# Designing a minibinder against an excisionase family protein

The target is an excisionase family DNA binding protein from Prosthecobacter, or possibly one domain of it. The binder is a helical miniprotein of 94 residues.

Target sequence: MPTTDHPIVPTQSDVLLAQKSYRILGKLSEGRDAPMGIKIGGQEVEIPGVLCGILFDALAKVAEGKGVALKSIEEEVSPQEAAELLNVSRPFAARLFDEGAFPSRKVGSHRRALASEVIAYKEREKQARLKALEELAAYDQSLNLGIQ

Starting binder: SEAEEEFRRYLRERIEELRRIAEIEDEEERAREIRRVLEEIIERGEEILGEGALLYTLLFSVMRNLIESGRLDPNRNSGEQLRILIEIMEELLQ

Predicted structure:
């Protein structure tokens, strides 16, 4: 089974179907992360909510005419794999390991970290950046109010 | 493609079947017939389209689930749900 960097590029027919499907499913108001029952291959299958979220995200991308690729991650990741998760350079990710930005361990000369911890770091950094921007905006407003 | 055209013809036939099902007075019997048709659409889509059926499988499974829970129509009117289903299917064929 393909694992990485093998994007599926939608045809025009795929885009049109995805646009109609995404609009219709959005109107129907089912939770995007709720488990869903589907019938496939003659079998009733319950799709876990986490996979439903992935399916709906892929549907939205195809509706925009974008290609999609699925990438699985291992439970533990190397600095290279963490760089890919964080969308940063490998040297930058290696520094995060060295600085202890998230829990890591050494196996011989190799560093490993739980993928969940790297992803949690990514979210913390995103929230920290949003908070810093909000504080800067508030500071600018206080300066403007103090100018008389 | 030739497979997409075959499936679209099949869907048109199923729309006409659903219109006849709309005339069934017994609400429980009508609901069973709607479920049968939706599940047949899913199965035929897989036979005709193969891997290309995935979006249709998702869409028709969601519609089946909503009809059975009464949620396809905000007012929970079973007759209106079938009308909404048919309208959605007609939109897919455009």
């Amino acid at each position: 089974m393909p694992t990485t960097d093998h994007p599926i590029v939608p045809t025009q027919s795929d885009v049109l179907l995805a646009q109609k499907s995404y609009r219709i499913l959005g109107k129907l108001s089912e939770g995007r992360d709720a488990p869903m029952g589907i019938k496939i291959g003659g079998q009733e299958v319950e799709i876990p909510g986490v996979l439903c979220g992935i399916l709906f995200d892929a549907l939205a991308k195809v509706a925009e005419g974008k290609g999609v690729a699925l990438k699985s991650i291992e439970e533990e990741v190397s600095p290279q794999e963490a760089a890919e998760l964080l969308n940063v350079s490998r040297p930058f990710a290696a520094r995060l390991f060295d600085e202890g930005a998230f829990p890591s361990r050494k196996v011989g000369s190799h560093r490993r970290a739980l993928a969940s911890e790297v992803i949690a770091y990514k979210e913390r950094e995103k929230q920290a950046r949003l908070k810093a921007l909000e504080e800067l905006a508030a500071y600018d407003q206080s300066l403007n109010l103090g100018i008389q | 493609s030739e497979a997409e055209e075959e499936f679209r013809r099949y869907l048109r036939e199923r729309i006409e079947e659903l219109r006849r099902i709309a005339e069934i007075e017994d609400e429980e019997e009508r609901a069973r017939e709607i479920r049968r048709v939706l599940e047949e659409i899913i199965e035929r889509g897989e036979e005709i389209l193969g891997e290309g059926a995935l979006l249709y499988t998702l869409l028709f499974s969601v519609m089946r689930n909503l009809i059975e829970s009464g949620r396809l129509d905000p007012n929970r009117n079973s007759g209106e749900q079938l009308r909404i289903l048919i309208e959605i299917m007609e939109e897919l064929l455009q």

The site on the target combines a largely hydrophobic helical surface, including Leu17, Ile24, Leu25 and Leu28, with a strand running from Met36 to Ile40. The binder's helix 3 lies across both, helix 2 meets target Lys39, and helix 4 reaches target Lys20, Arg23 and Ile24.

All structures and binding changes here come from a computational model, and none is measured. Each candidate is built on the best design so far, the incumbent, and compared with it.

## Contacts from helices 2 and 3

Q: Should we expect L66D to boost binding?

A: No, expect a decline. Binder Leu66, on helix 3, rests against target Leu28, whereas the aspartate candidate has no reliable predicted pose. A short, charged side chain is a poor partner for leucine, and nearby target Glu30 may repel it. The starting design remains the incumbent.

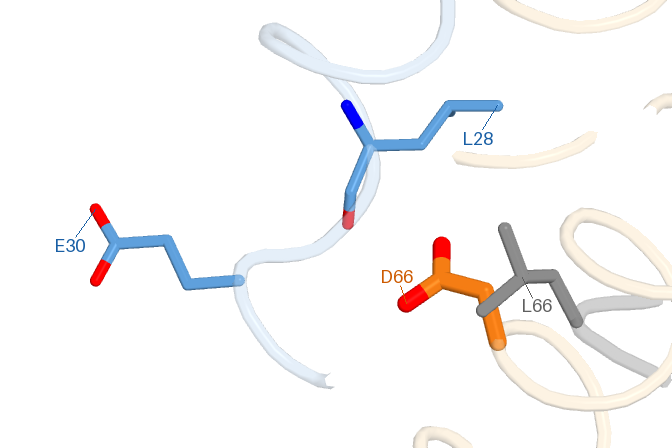
L66D is shown with target Leu28 and Glu30, with the old side chain gray, the new one orange and target residues blue. Throughout, dashed lines are the polar contacts of just the one model drawn; the text goes by what most predictions agree on, which may be fewer bonds.

Q: Relative to the incumbent, is L58I predicted to bind more tightly or more loosely?

A: More tightly. Binder Leu58, on helix 3, contacts target Leu25 and Met36. Isoleucine keeps Met36 and trades Leu25 for target Leu55. The side chains are equally large and hydrophobic but branch differently, so the gain probably reflects shape. L58I is carried forward.

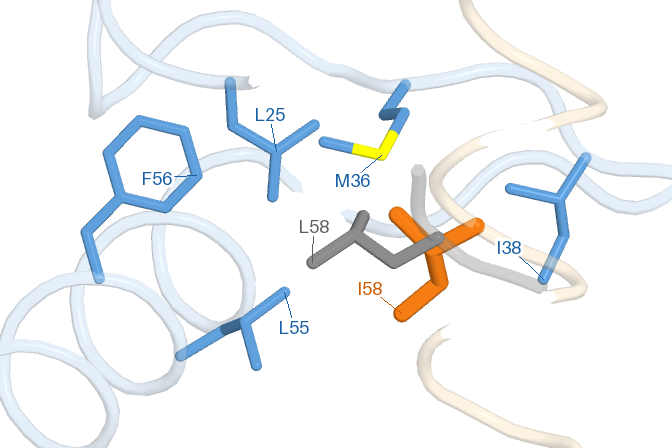
L58I is shown with target Leu25, Met36, Ile38, Leu55 and Phe56.

Q: Is E46A worth pursuing for predicted binding?

A: No, it is predicted to bind far worse. Binder Glu46, on helix 2, hydrogen bonds to the backbone of target Gly41. Alanine cannot make that bond, and the model no longer places the binder with confidence. The bond may help fix helix 2 beside the target's loop. Glu46 stays.

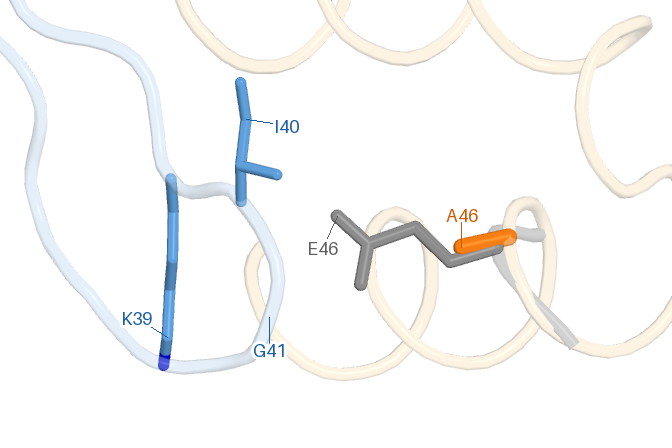
E46A is shown with target Lys39, Ile40 and Gly41.

Q: Would E46R count as an affinity-maturing change in the model?

A: No, it erodes predicted affinity severely, again leaving no dependable pose. Arginine is long and polar, but its side chain donates hydrogen bonds where glutamate accepts them. Together with the alanine result, this suggests that the backbone of target Gly41 needs an acceptor. The incumbent stands.

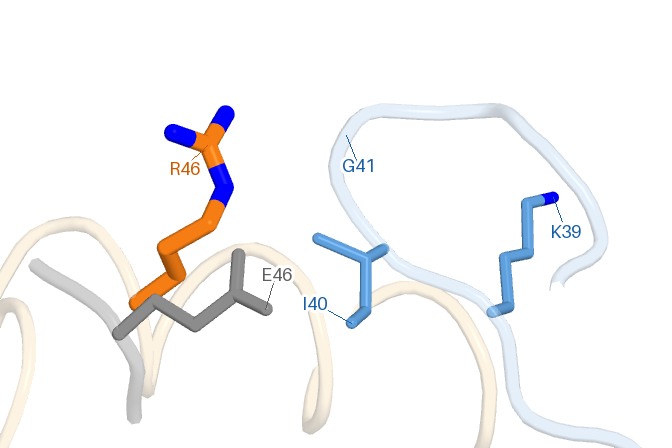
E46R is shown with target Lys39, Ile40 and Gly41.

## Along helix 3

Q: What happens to predicted binding if we go with E51H?

A: It improves. Neither glutamate nor histidine at this helix 3 position keeps a lasting contact with the target. Elsewhere, binder Met63 gains contact with target Leu28 and binder Leu66 with target Glu30, while binder Leu55 and Leu59 lose target Ser21. The effect may be indirect, and the contacts do not establish its cause. E51H joins L58I in the incumbent.

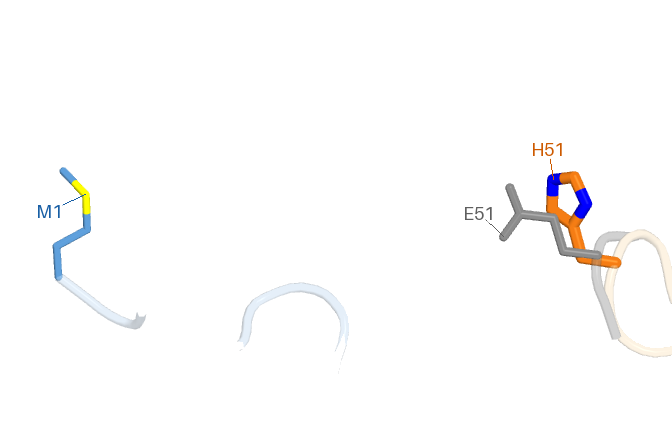
E51H is shown with target Met1.

Q: Would L66Y make the binder better in the model?

A: Probably not; it looks far worse. Binder Leu66 now lies against both Leu28 and Glu30 of the target, and tyrosine leaves the docking uncertain. Its ring or hydroxyl may sit awkwardly there, but without a trustworthy pose the reason stays open. Leucine is retained.

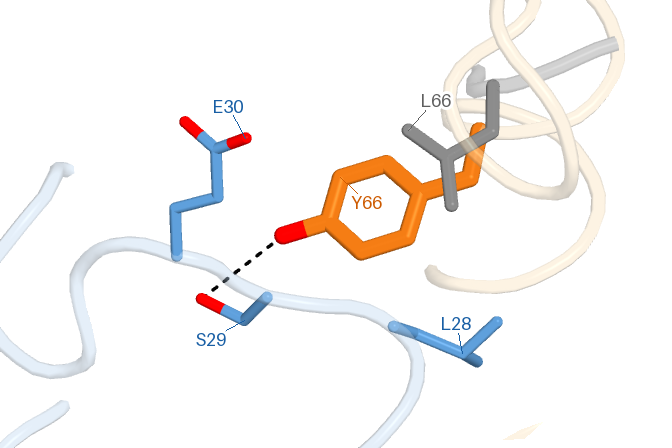
L66Y is shown with target Leu28, Ser29 and Glu30.

Q: Should we expect S61I to strengthen binding?

A: No, expect a steep decline. Binder Ser61 sits against target Ile38 and hydrogen bonds to the backbone of target Lys39. Isoleucine removes the hydroxyl and adds branched bulk, and no convincing complex emerges. A spot so close to the strand probably needs a small, polar side chain, so the incumbent keeps serine.

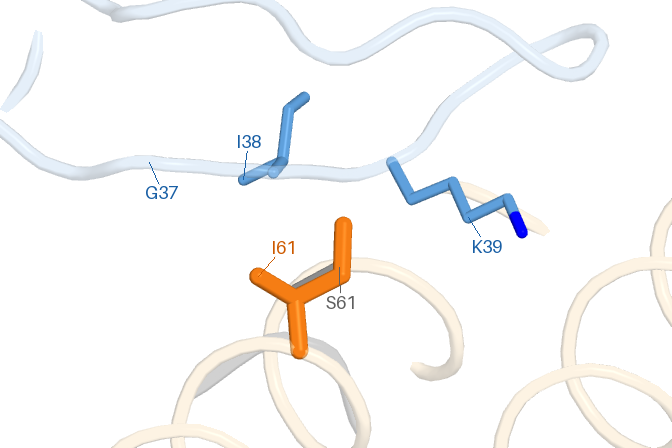
S61I is shown with target Gly37, Ile38 and Lys39, with the candidate laid onto the earlier design's pose.

Q: Compared with the incumbent, is T57W a tighter or a looser binder in the prediction?

A: Much looser. Binder Thr57 nestles against target Ile40, one helical turn from binder Ser61. With tryptophan, the model cannot settle on a binding arrangement. Although tryptophan can pair well with isoleucine, there is probably too little room for it between helix and strand. The change is dropped.

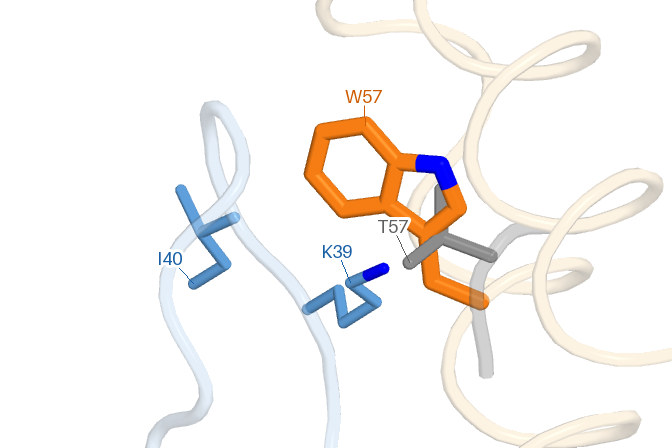
T57W is shown with target Lys39 and Ile40.

Q: Is L66K worth pursuing for predicted binding?

A: Yes, it is predicted to bind better. Binder Leu66 offers only nonpolar contact to target Leu28 and Glu30. Lysine still leans on Leu28, and it adds a hydrogen bond to that residue's backbone and a salt bridge with Glu30. Its hydrocarbon stem and positive tip plausibly suit this mixed surface, consistent with aspartate's poor result.

The rest of helix 3 adjusts too. Binder Leu55 and Leu59 regain target Ser21, and binder Val62 picks up target Leu25. Binder Ile58 loses target Met36, and binder Met63 loses its close contact with target Leu28. The incumbent becomes E51H/L58I/L66K.

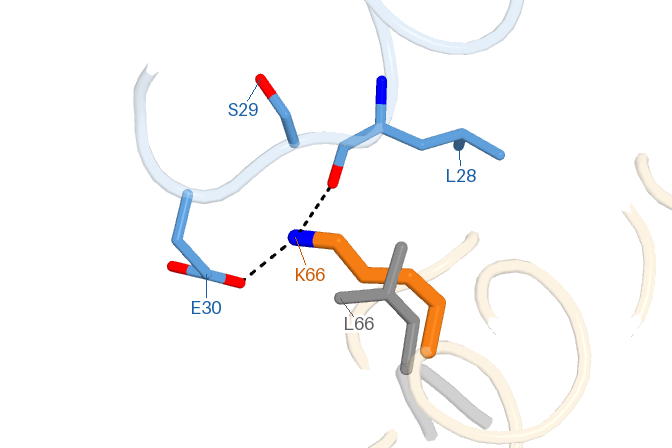
L66K is shown with target Leu28, Ser29 and Glu30.

## The charged edges and the C terminus

Q: Would the model class R64K as an affinity-maturing change?

A: No, it lowers predicted affinity. Binder Arg64, on helix 3, forms a salt bridge with target Glu44, which lysine only grazes. Binder Glu39 and Ile42 also lose their packing against target Lys39. Binder Glu91 gains contact with target Ile24 and binder Glu39 moves away from the like-charged target Glu44, but these shifts do not compensate. Arginine's longer reach and broad charged group seem to matter, and it stays.

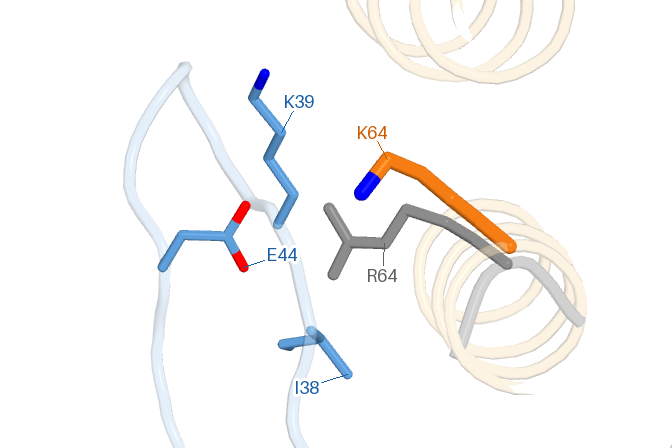
R64K is shown with target Ile38, Lys39 and Glu44.

Q: What does Q94R do to predicted binding?

A: Very little; it is roughly unchanged. The binder's last residue hydrogen bonds to target Lys20 through its own backbone, whether it is glutamine or arginine. A backbone contact can survive a side chain swap, which probably explains the tolerance. The incumbent keeps Gln94.

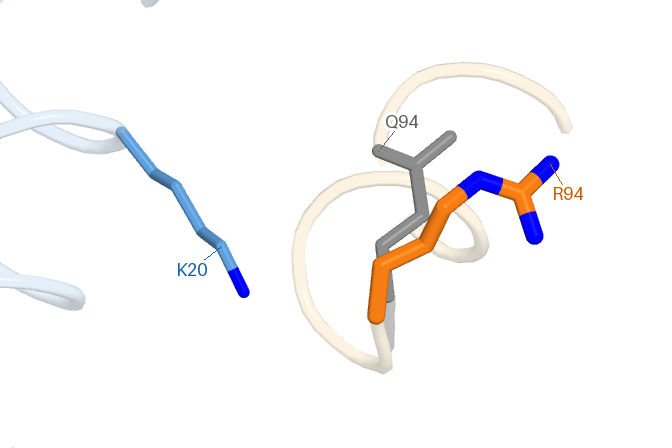
Q94R is shown with target Lys20.

Q: Would E39W make for a better predicted binder?

A: Probably not; it looks far worse. Binder Glu39, on helix 2, lies along target Lys39 and forms a salt bridge with it, despite being close to the negative target Glu44. Tryptophan touches target Lys39 and Gly42 but gives up the bridge, and binder Ile58 loses a contact it has in this incumbent with target Leu25. The charge pair appears to be worth more than added packing or relief from repulsion. Glu39 stays.

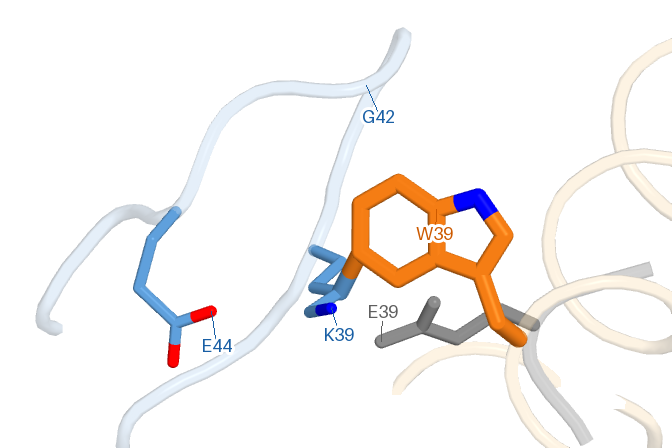
E39W is shown with target Lys39, Gly42 and Glu44.

Q: Should we expect L93Q to boost binding?

A: No, expect essentially no change. Binder Leu93, at the end of helix 4, only brushes target Lys20, and glutamine makes no persistent contact. The hydrogen bond to Lys20 from the backbone of binder Leu92 shifts to that of binder Glu91. Little appears to depend on side chain 93, and the change is not adopted.

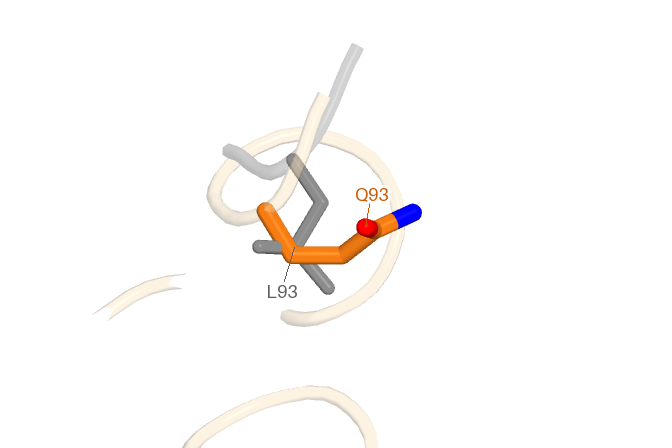
L93Q is shown with no target residue close enough to be drawn.

Q: Relative to the incumbent, is E91D modelled as tighter or looser?

A: Neither; predicted affinity is about the same. Binder Glu91, on helix 4, forms a salt bridge with target Arg23, and the shorter aspartate preserves it. The flexible arginine can presumably reach either acid. The incumbent is unchanged.

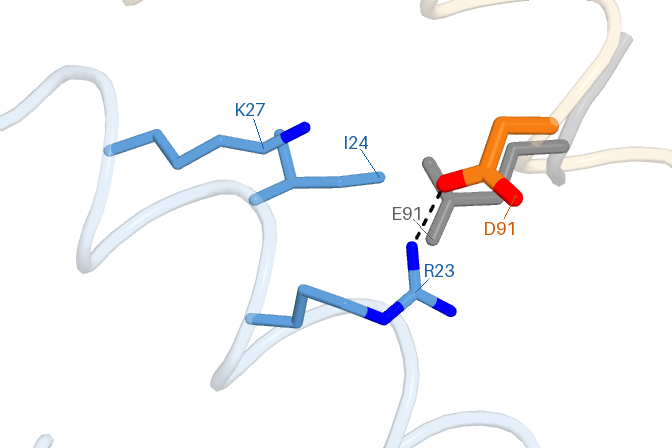
E91D is shown with target Arg23, Ile24 and Lys27.

## The patch around target Leu28

Q: Is V62F worth pursuing for predicted binding?

A: No, it is expected to bind far worse. Binder Val62, on helix 3, sits among target Leu25, Leu28 and Met36. Phenylalanine touches the same residues, while binder Ile58 loses target Leu25. The ring may overfill a space that valine already fits and displace its neighbors, so keeping the same partners is no guarantee of a good fit. Valine is retained.

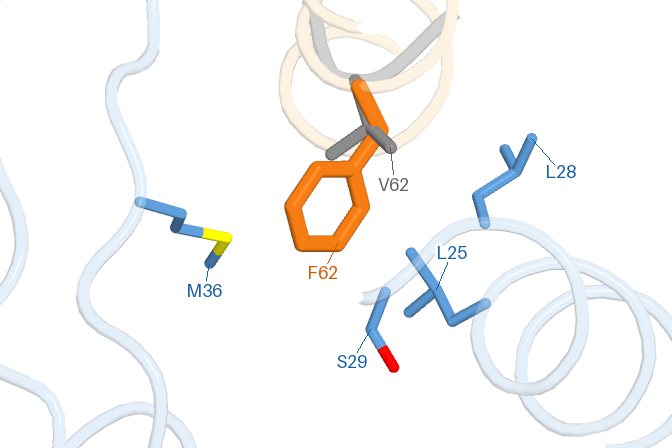
V62F is shown with target Leu25, Leu28, Ser29 and Met36.

Q: Would K66W be considered affinity-maturing in the model?

A: Yes, it raises predicted affinity. Tryptophan keeps the packing on target Leu28 but gives up lysine's hydrogen bond to that residue's backbone and its salt bridge with target Glu30. Binder Glu43 gains a salt bridge with target Lys39, and binder Val62 reaches target Ser29. Binder Leu55 loses target Leu59, and binder Ile58 loses target Leu25.

The broad ring may cover Leu28 well enough to outweigh the lost polar bonds. Aromatic character alone cannot be the reason, since tyrosine fares so poorly in an earlier incumbent, and the contacts do not explain that difference. K66W is carried forward.

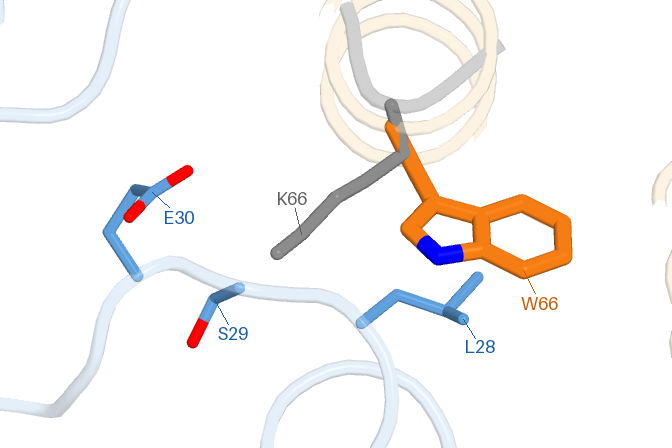
K66W is shown with target Leu28, Ser29 and Glu30.

Q: What happens to predicted binding with M63S?

A: It gets much weaker. Binder Met63, on helix 3, makes only glancing contact with target Ile24 and Leu28, yet serine leaves no credible pose. Such light contact does not account for so large a loss. Methionine may support the binder's own fold or shield the neighboring hydrophobic surface. The incumbent keeps it.

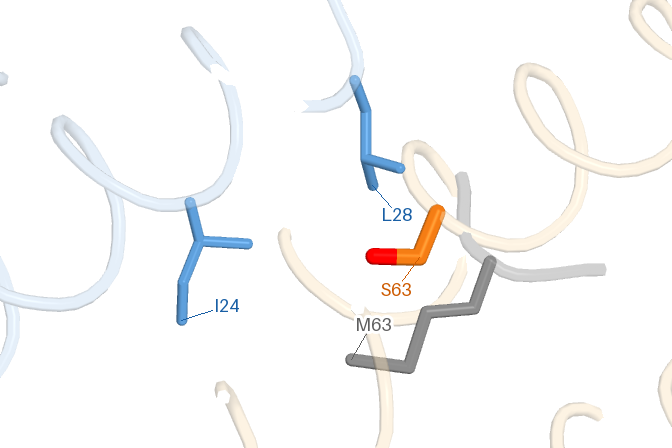
M63S is shown with target Ile24 and Leu28.

## The whole interface

The best design is E51H/L58I/L66W relative to the start. It has a confidently modelled interface and is predicted to bind far better than the starting design.

Final binder: SEAEEEFRRYLRERIEELRRIAEIEDEEERAREIRRVLEEIIERGEEILGHGALLYTILFSVMRNWIESGRLDPNRNSGEQLRILIEIMEELLQ

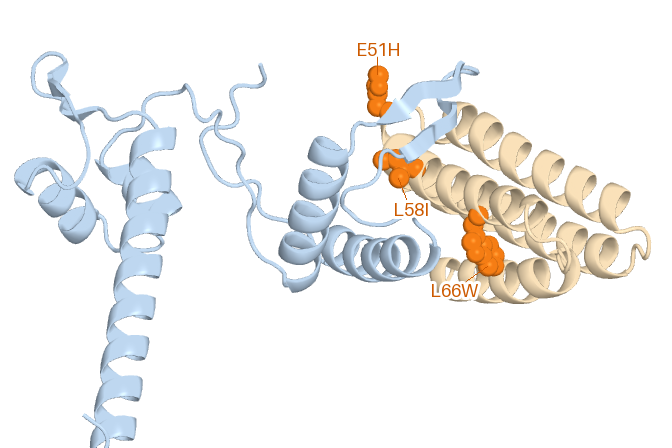
The final complex is shown with the target pale blue, the binder pale orange and the side chains that differ from the start as orange spheres.

The predictions favor a closely fitted hydrophobic face on binder helix 3. Binder Leu55, Tyr56, Ile58, Leu59 and Val62 cover the target's helical surface, helped by Ile88 from helix 4. Isoleucine is preferred to leucine at 58, and valine to phenylalanine at 62. Against target Leu28, position 66 does best with tryptophan and also benefits from lysine, but not from aspartate or tyrosine. Binder His51 and Met63 are favored for reasons their target contacts leave unclear.

Along the target's strand, the predictions favor small side chains at binder positions 57 and 61, and hydrogen bonds to the target backbone from binder Glu46 and Ser61, joined by that of the untested Asn65. They also favor pairing binder Glu39 with target Lys39 and binder Arg64 with target Glu44. The C terminus is more forgiving, accepting either acid at 91 and the swaps tried at 93 and 94. The changes to avoid are those that crowd positions 57, 61 or 62, trade Met63 for a small polar residue, or break the polar contacts along the strand.